Engineer: How does a nanobody grip a largely helical surface where greasy side chains lie among charged ones? The target is acetolactate synthase from Oxalobacteraceae, possibly a single domain of it.

Target sequence: MDTTQKTYRFTIEPDAPIATLEAALQVVRRLGIDLRSLRTTATPHGMEVLLRVAAQEEDILILCRMRLHNLIGILPIREMPSLVVSNAVRPLQHCI

Starting nanobody: EVQLVESGGGLVQPGGSLRLSCAASGFTYSTYVDGWFRQAPGQEREFVAAITSRKGITDYSDSAEGRFTISRDNAKNTVYLQMNSLKPEDTGVYFCARLTLLSSYVSELVWGQGTQVTVSS

Analyst: It has to cover nonpolar surface while leaving the charges with partners or water. The structures here are model-generated and the binding effects come from scoring them, so neither is measured. Numbering is sequential along each chain, with no antibody scheme.

Engineer: What does L99Y do in CDR3?

Analyst: Leu99 rests against target Arg65 and Met66. With tyrosine, predicted binding is improved, and this variant becomes the parent sequence. Tyr99 keeps both contacts, reaches target His69 and hydrogen-bonds to Arg65. A ring with a polar tip probably suits this mixed patch.

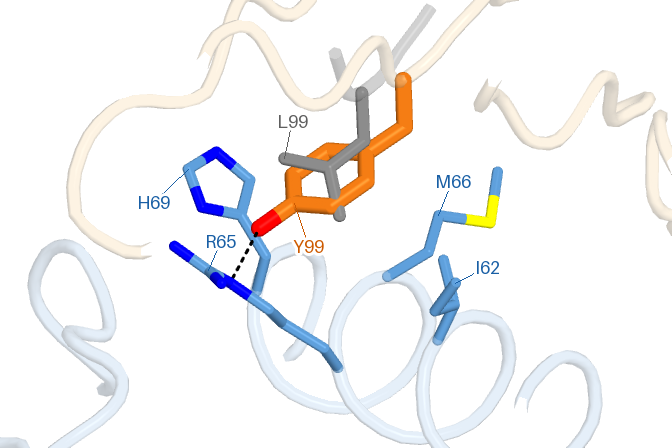
L99Y beside target Ile62, Arg65, Met66 and His69, with the old side chain gray, the new one orange and target residues blue. In every panel, a dashed line is a polar contact in that particular model; only those that persist from model to model count as bonds in the text.

Engineer: What about K55G with S104D?

Analyst: Lys55 in CDR2 touches target Glu57 and Asp59, with a backbone hydrogen bond to the latter; Ser104 in CDR3 has one to target Arg65. The pair underperforms in silico and is dropped. Gly55 has no steady contact, and Asp104 sits near target Glu79. Lost packing or charge repulsion could be responsible.

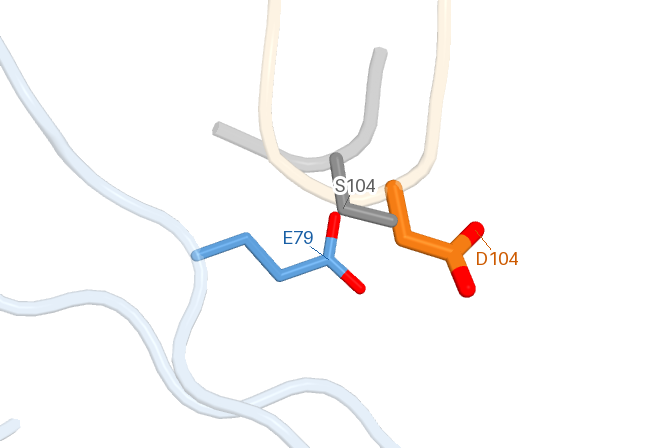
S104D with target Glu79.

Engineer: And L109F in CDR3?

Analyst: Leu109 only grazes target His69 and Asn70. The modelled interaction gets stronger, so Phe109 is kept. Its ring lies against both residues and target Met66, probably filling space that leucine leaves open. Binder Tyr99 also gains a hydrogen bond to His69.

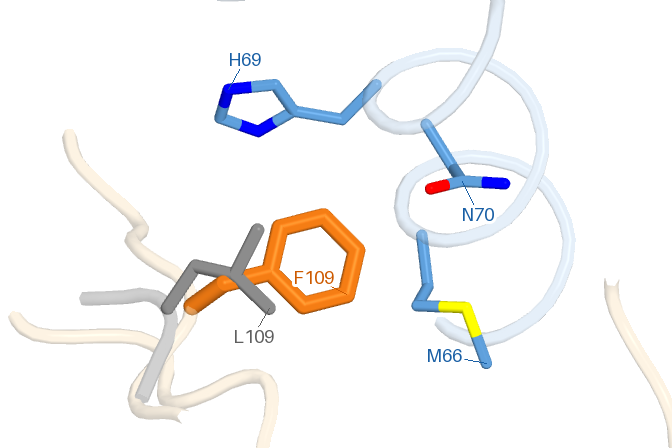
L109F with target Met66, His69 and Asn70.

Engineer: What happens with Y99L at this point?

Analyst: Tyr99 contacts target Arg65, Met66 and His69, hydrogen-bonding to the two polar ones. Computed binding goes down sharply, so tyrosine stays. Leucine still touches Arg65 and Met66 but offers no side-chain hydrogen bonds and misses His69, which likely explains the loss.

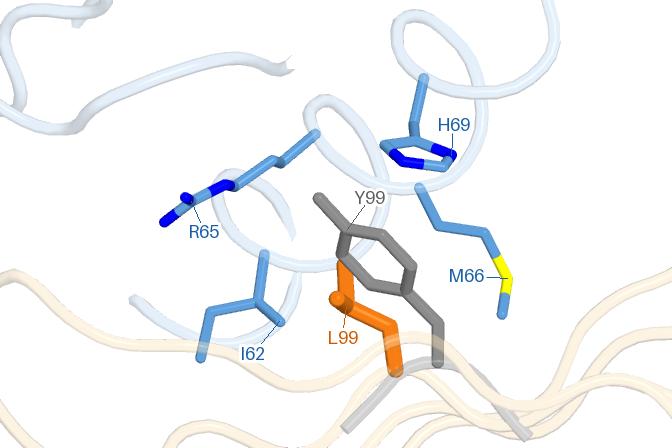
Y99L with target Ile62, Arg65, Met66 and His69.

Engineer: How do K55L and L101F fare together?

Analyst: Lys55 lies against target Glu57 and Asp59, and Leu101 in CDR3 against target Ile62. This variant outperforms the parent sequence in silico, and both mutations carry forward. Leu55 retains lysine's contacts, including the backbone hydrogen bond, while Phe101 merely brushes target Arg65. The contacts don't explain the gain, and neither mutation can be credited alone.

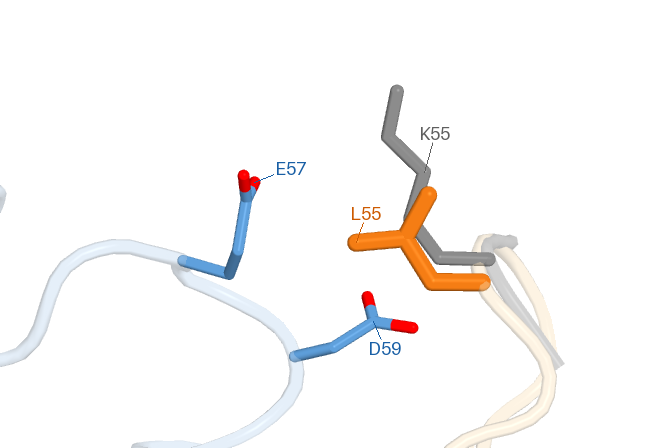
K55L with target Glu57 and Asp59.

Engineer: What does V33T do in CDR1?

Analyst: Val33 nestles against target Ile62 and Leu63. Predicted binding is greatly reduced, and valine stays. Threonine touches target Met66 instead. It is about valine's size, so the likely cost is a hydroxyl facing nonpolar surface.

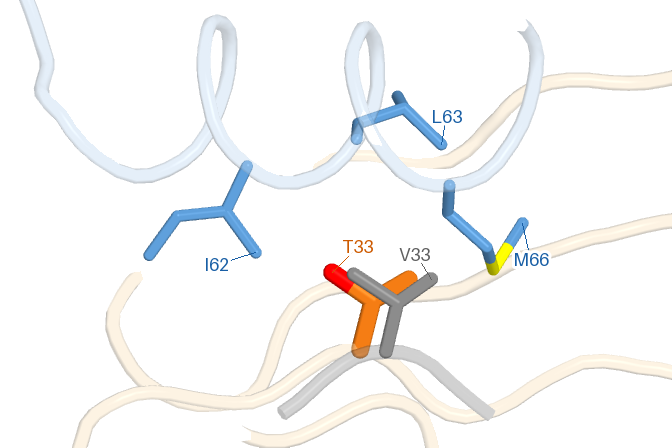
V33T with target Ile62, Leu63 and Met66.

Engineer: And S104D by itself?

Analyst: Ser104 now has no stable target contact. Predicted binding is essentially unchanged, and serine is retained. Asp104 only skims target Glu79. This hints that Gly55 caused the earlier pair's loss, although the parent sequence has since changed.

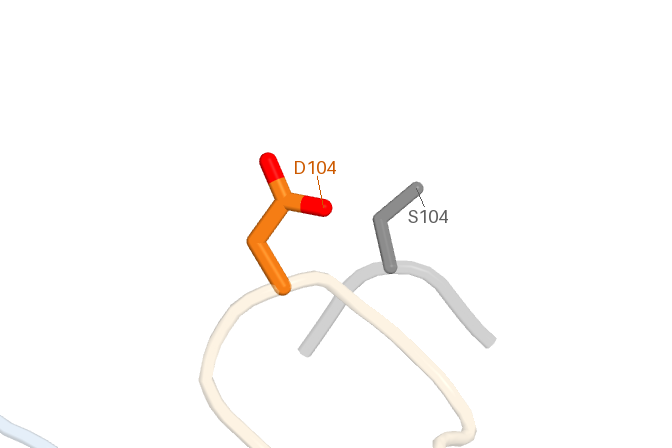
S104D, with the old binder laid onto the new pose and no target residue close enough to draw.

Engineer: What about T52S with Y99L?

Analyst: Thr52 in CDR2 hydrogen-bonds to target Asp59 and touches target Leu63; Tyr99 spans target Arg65, Met66 and His69. The modelled interaction gets much weaker, and neither is adopted. Ser52 keeps its hydrogen bond but loses Leu63, while Leu99 loses tyrosine's hydrogen bonds. Y99L could account for this alone, so serine's share is unclear.

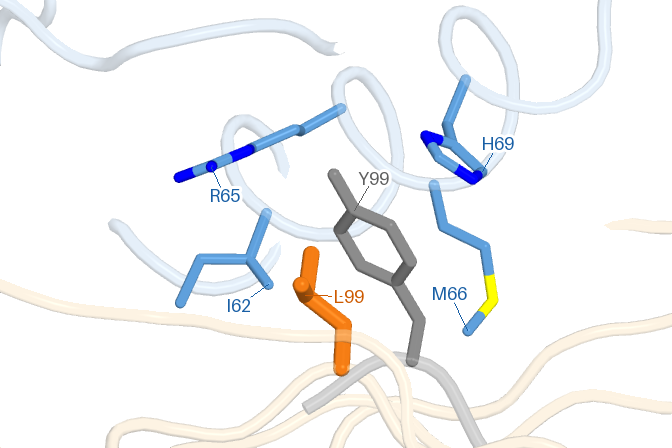
Y99L with target Ile62, Arg65, Met66 and His69.

Engineer: How about D59Q with F109T?

Analyst: The binder's own Asp59, in CDR2, forms a salt bridge with target Arg67 and touches target Leu31 and Leu63. Phe109 covers target Met66, His69 and Asn70. Computed binding goes down, so the parent sequence stands. Gln59 hydrogen-bonds to Arg67 and Thr109 to Asn70. These bonds may be poor substitutes for a charge pair and a broad ring, but the two effects can't be separated.

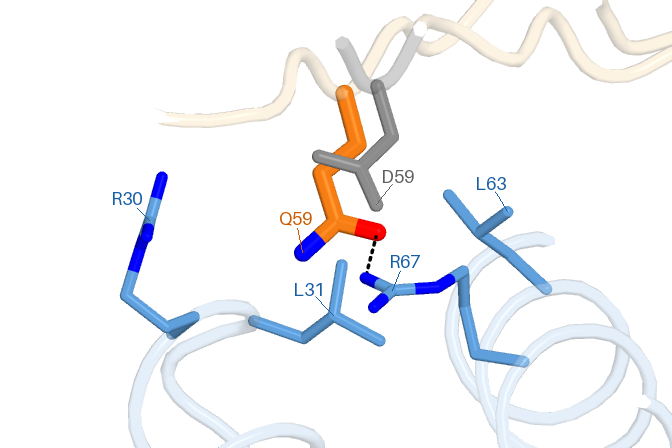
D59Q with target Arg30, Leu31, Leu63 and Arg67.

Engineer: What comes of G56A with Y99R?

Analyst: Gly56 in CDR2 grazes target Asp59, and Tyr99 hydrogen-bonds to target Arg65 and His69. The variant underperforms badly in silico and is set aside. Its placement is too uncertain to read contacts from. Arginine might be repelled by Arg65, or alanine might strain the loop, but both are conjecture.

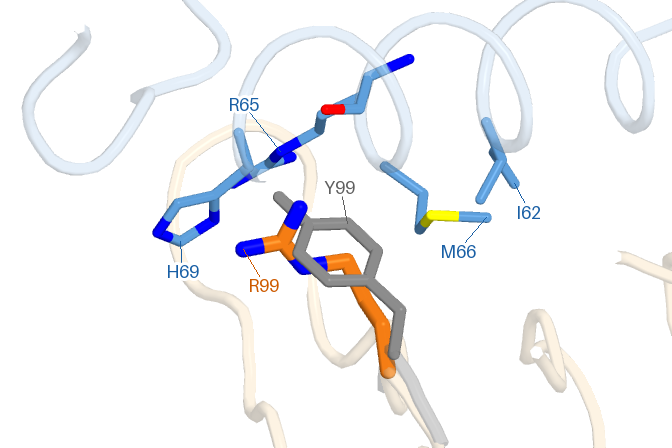
Y99R, with the variant laid onto the earlier design's pose, beside target Ile62, Arg65, Met66 and His69.

Engineer: And Y99L alone, with Leu55 and Phe101 present?

Analyst: Tyr99 still engages target Arg65, Met66 and His69. Predicted binding is again greatly reduced, and tyrosine remains. Leucine keeps only the packing against Arg65 and Met66, so the large loss occurs without T52S.

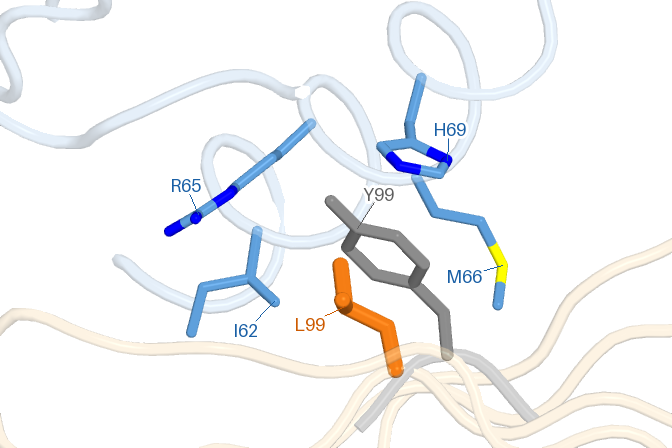
Y99L with target Ile62, Arg65, Met66 and His69.

Engineer: What does T52N do?

Analyst: Thr52 meets both target Asp59 and Leu63. With asparagine the modelled interaction gets weaker, so threonine stays. Asn52 touches Asp59 but loses the hydrogen bond and the Leu63 contact. Threonine's hydroxyl and methyl seem suited to serving an acidic and a greasy neighbour at once.

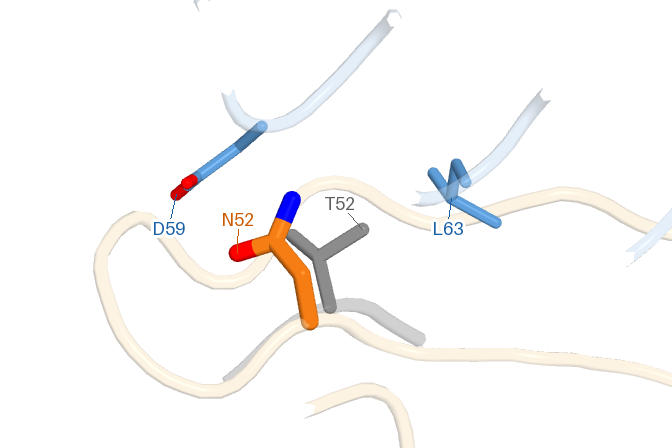
T52N with target Asp59 and Leu63.

Engineer: What about G56D with Y99V?

Analyst: Gly56 lightly touches target Asp59, while Tyr99 lies across target Arg65, Met66 and His69. Computed binding goes down steeply, and both are discarded. The binder shifts: Val99 meets target Ile62 and Met66, and Asp56 still only grazes Asp59. Losing tyrosine's reach and hydrogen bonds is a plausible cause, though an acid near another acid may contribute.

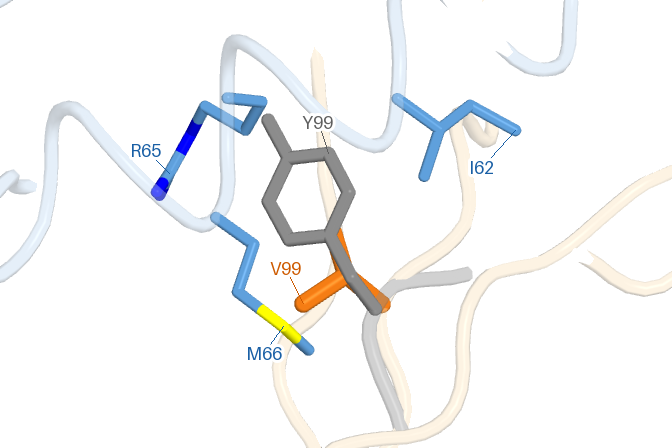
Y99V, with the old binder laid onto the new pose, beside target Ile62, Arg65 and Met66.

Engineer: How does F109L fare?

Analyst: Phe109 sits against target Met66, His69 and Asn70. The variant underperforms by a wide margin in silico, so phenylalanine is retained. Leucine keeps only Met66, and binder Tyr99 loses its hydrogen bond to His69, as it does in the Thr109 variant. The ring may both cover the helix and support that bond.

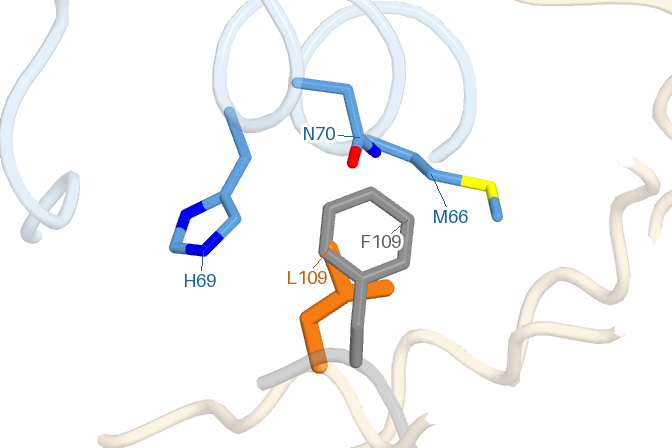
F109L with target Met66, His69 and Asn70.

Engineer: And S107Q in CDR3?

Analyst: Ser107 hydrogen-bonds to target Arg65. Computed binding holds about level, and the parent sequence stays. Gln107 keeps the bond and adds packing against Arg65, apparently for little net benefit.

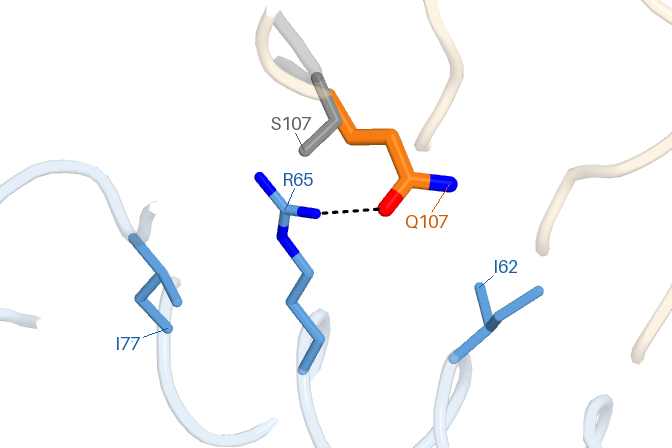
S107Q with target Ile62, Arg65 and Ile77.

Engineer: What does I57Q do in CDR2?

Analyst: Ile57 leans on target Ile60. Predicted binding is reduced, so isoleucine stays. Gln57 still touches Ile60 and adds a hydrogen bond to its backbone, which may not repay the cost of stripping water from an amide.

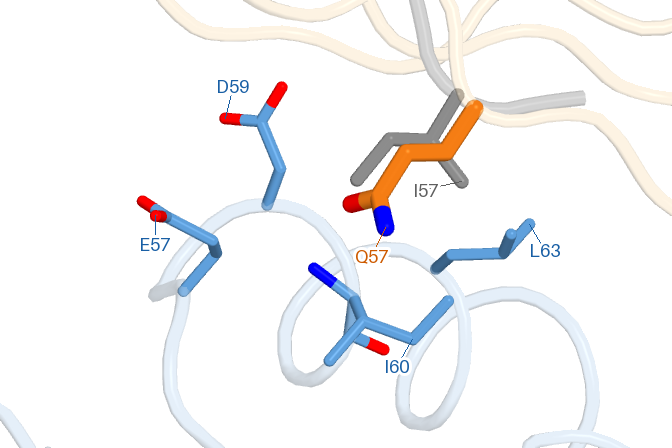
I57Q with target Glu57, Asp59, Ile60 and Leu63.

Engineer: Which design is best overall?

Analyst: The one carrying K55L, L99Y, L101F and L109F. It far outperforms the starting nanobody in silico, and its interface is predicted with confidence.

Its sequence: EVQLVESGGGLVQPGGSLRLSCAASGFTYSTYVDGWFRQAPGQEREFVAAITSRLGITDYSDSAEGRFTISRDNAKNTVYLQMNSLKPEDTGVYFCARYTFLSSYVSEFVWGQGTQVTVSS

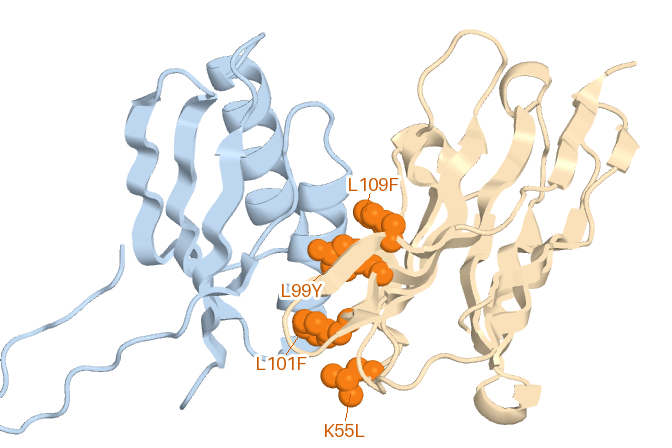
The whole final complex, with the target pale blue, the binder pale orange and side chains that differ from the start as orange spheres.

Engineer: So what does this target want from a binder?

Analyst: The predictions favor two aromatic residues in CDR3: Tyr99, hydrogen-bonding to target Arg65 and His69, and Phe109, covering target Met66, His69 and Asn70. They favor nonpolar Val33 against target Ile62 and Leu63, Ile57 against target Ile60, and Thr52 bridging target Asp59 and Leu63. Binder Asp59, paired with target Arg67, also looks worth keeping, as do binder Leu55 and Phe101, though their evidence comes only from double mutations. Binder positions 104 and 107 seem more tolerant.

They argue against smaller aliphatic residues at 99 and 109, and against the polar replacements tried at 33 and 57. In these models, an extra hydrogen bond pays off when it comes with good nonpolar packing.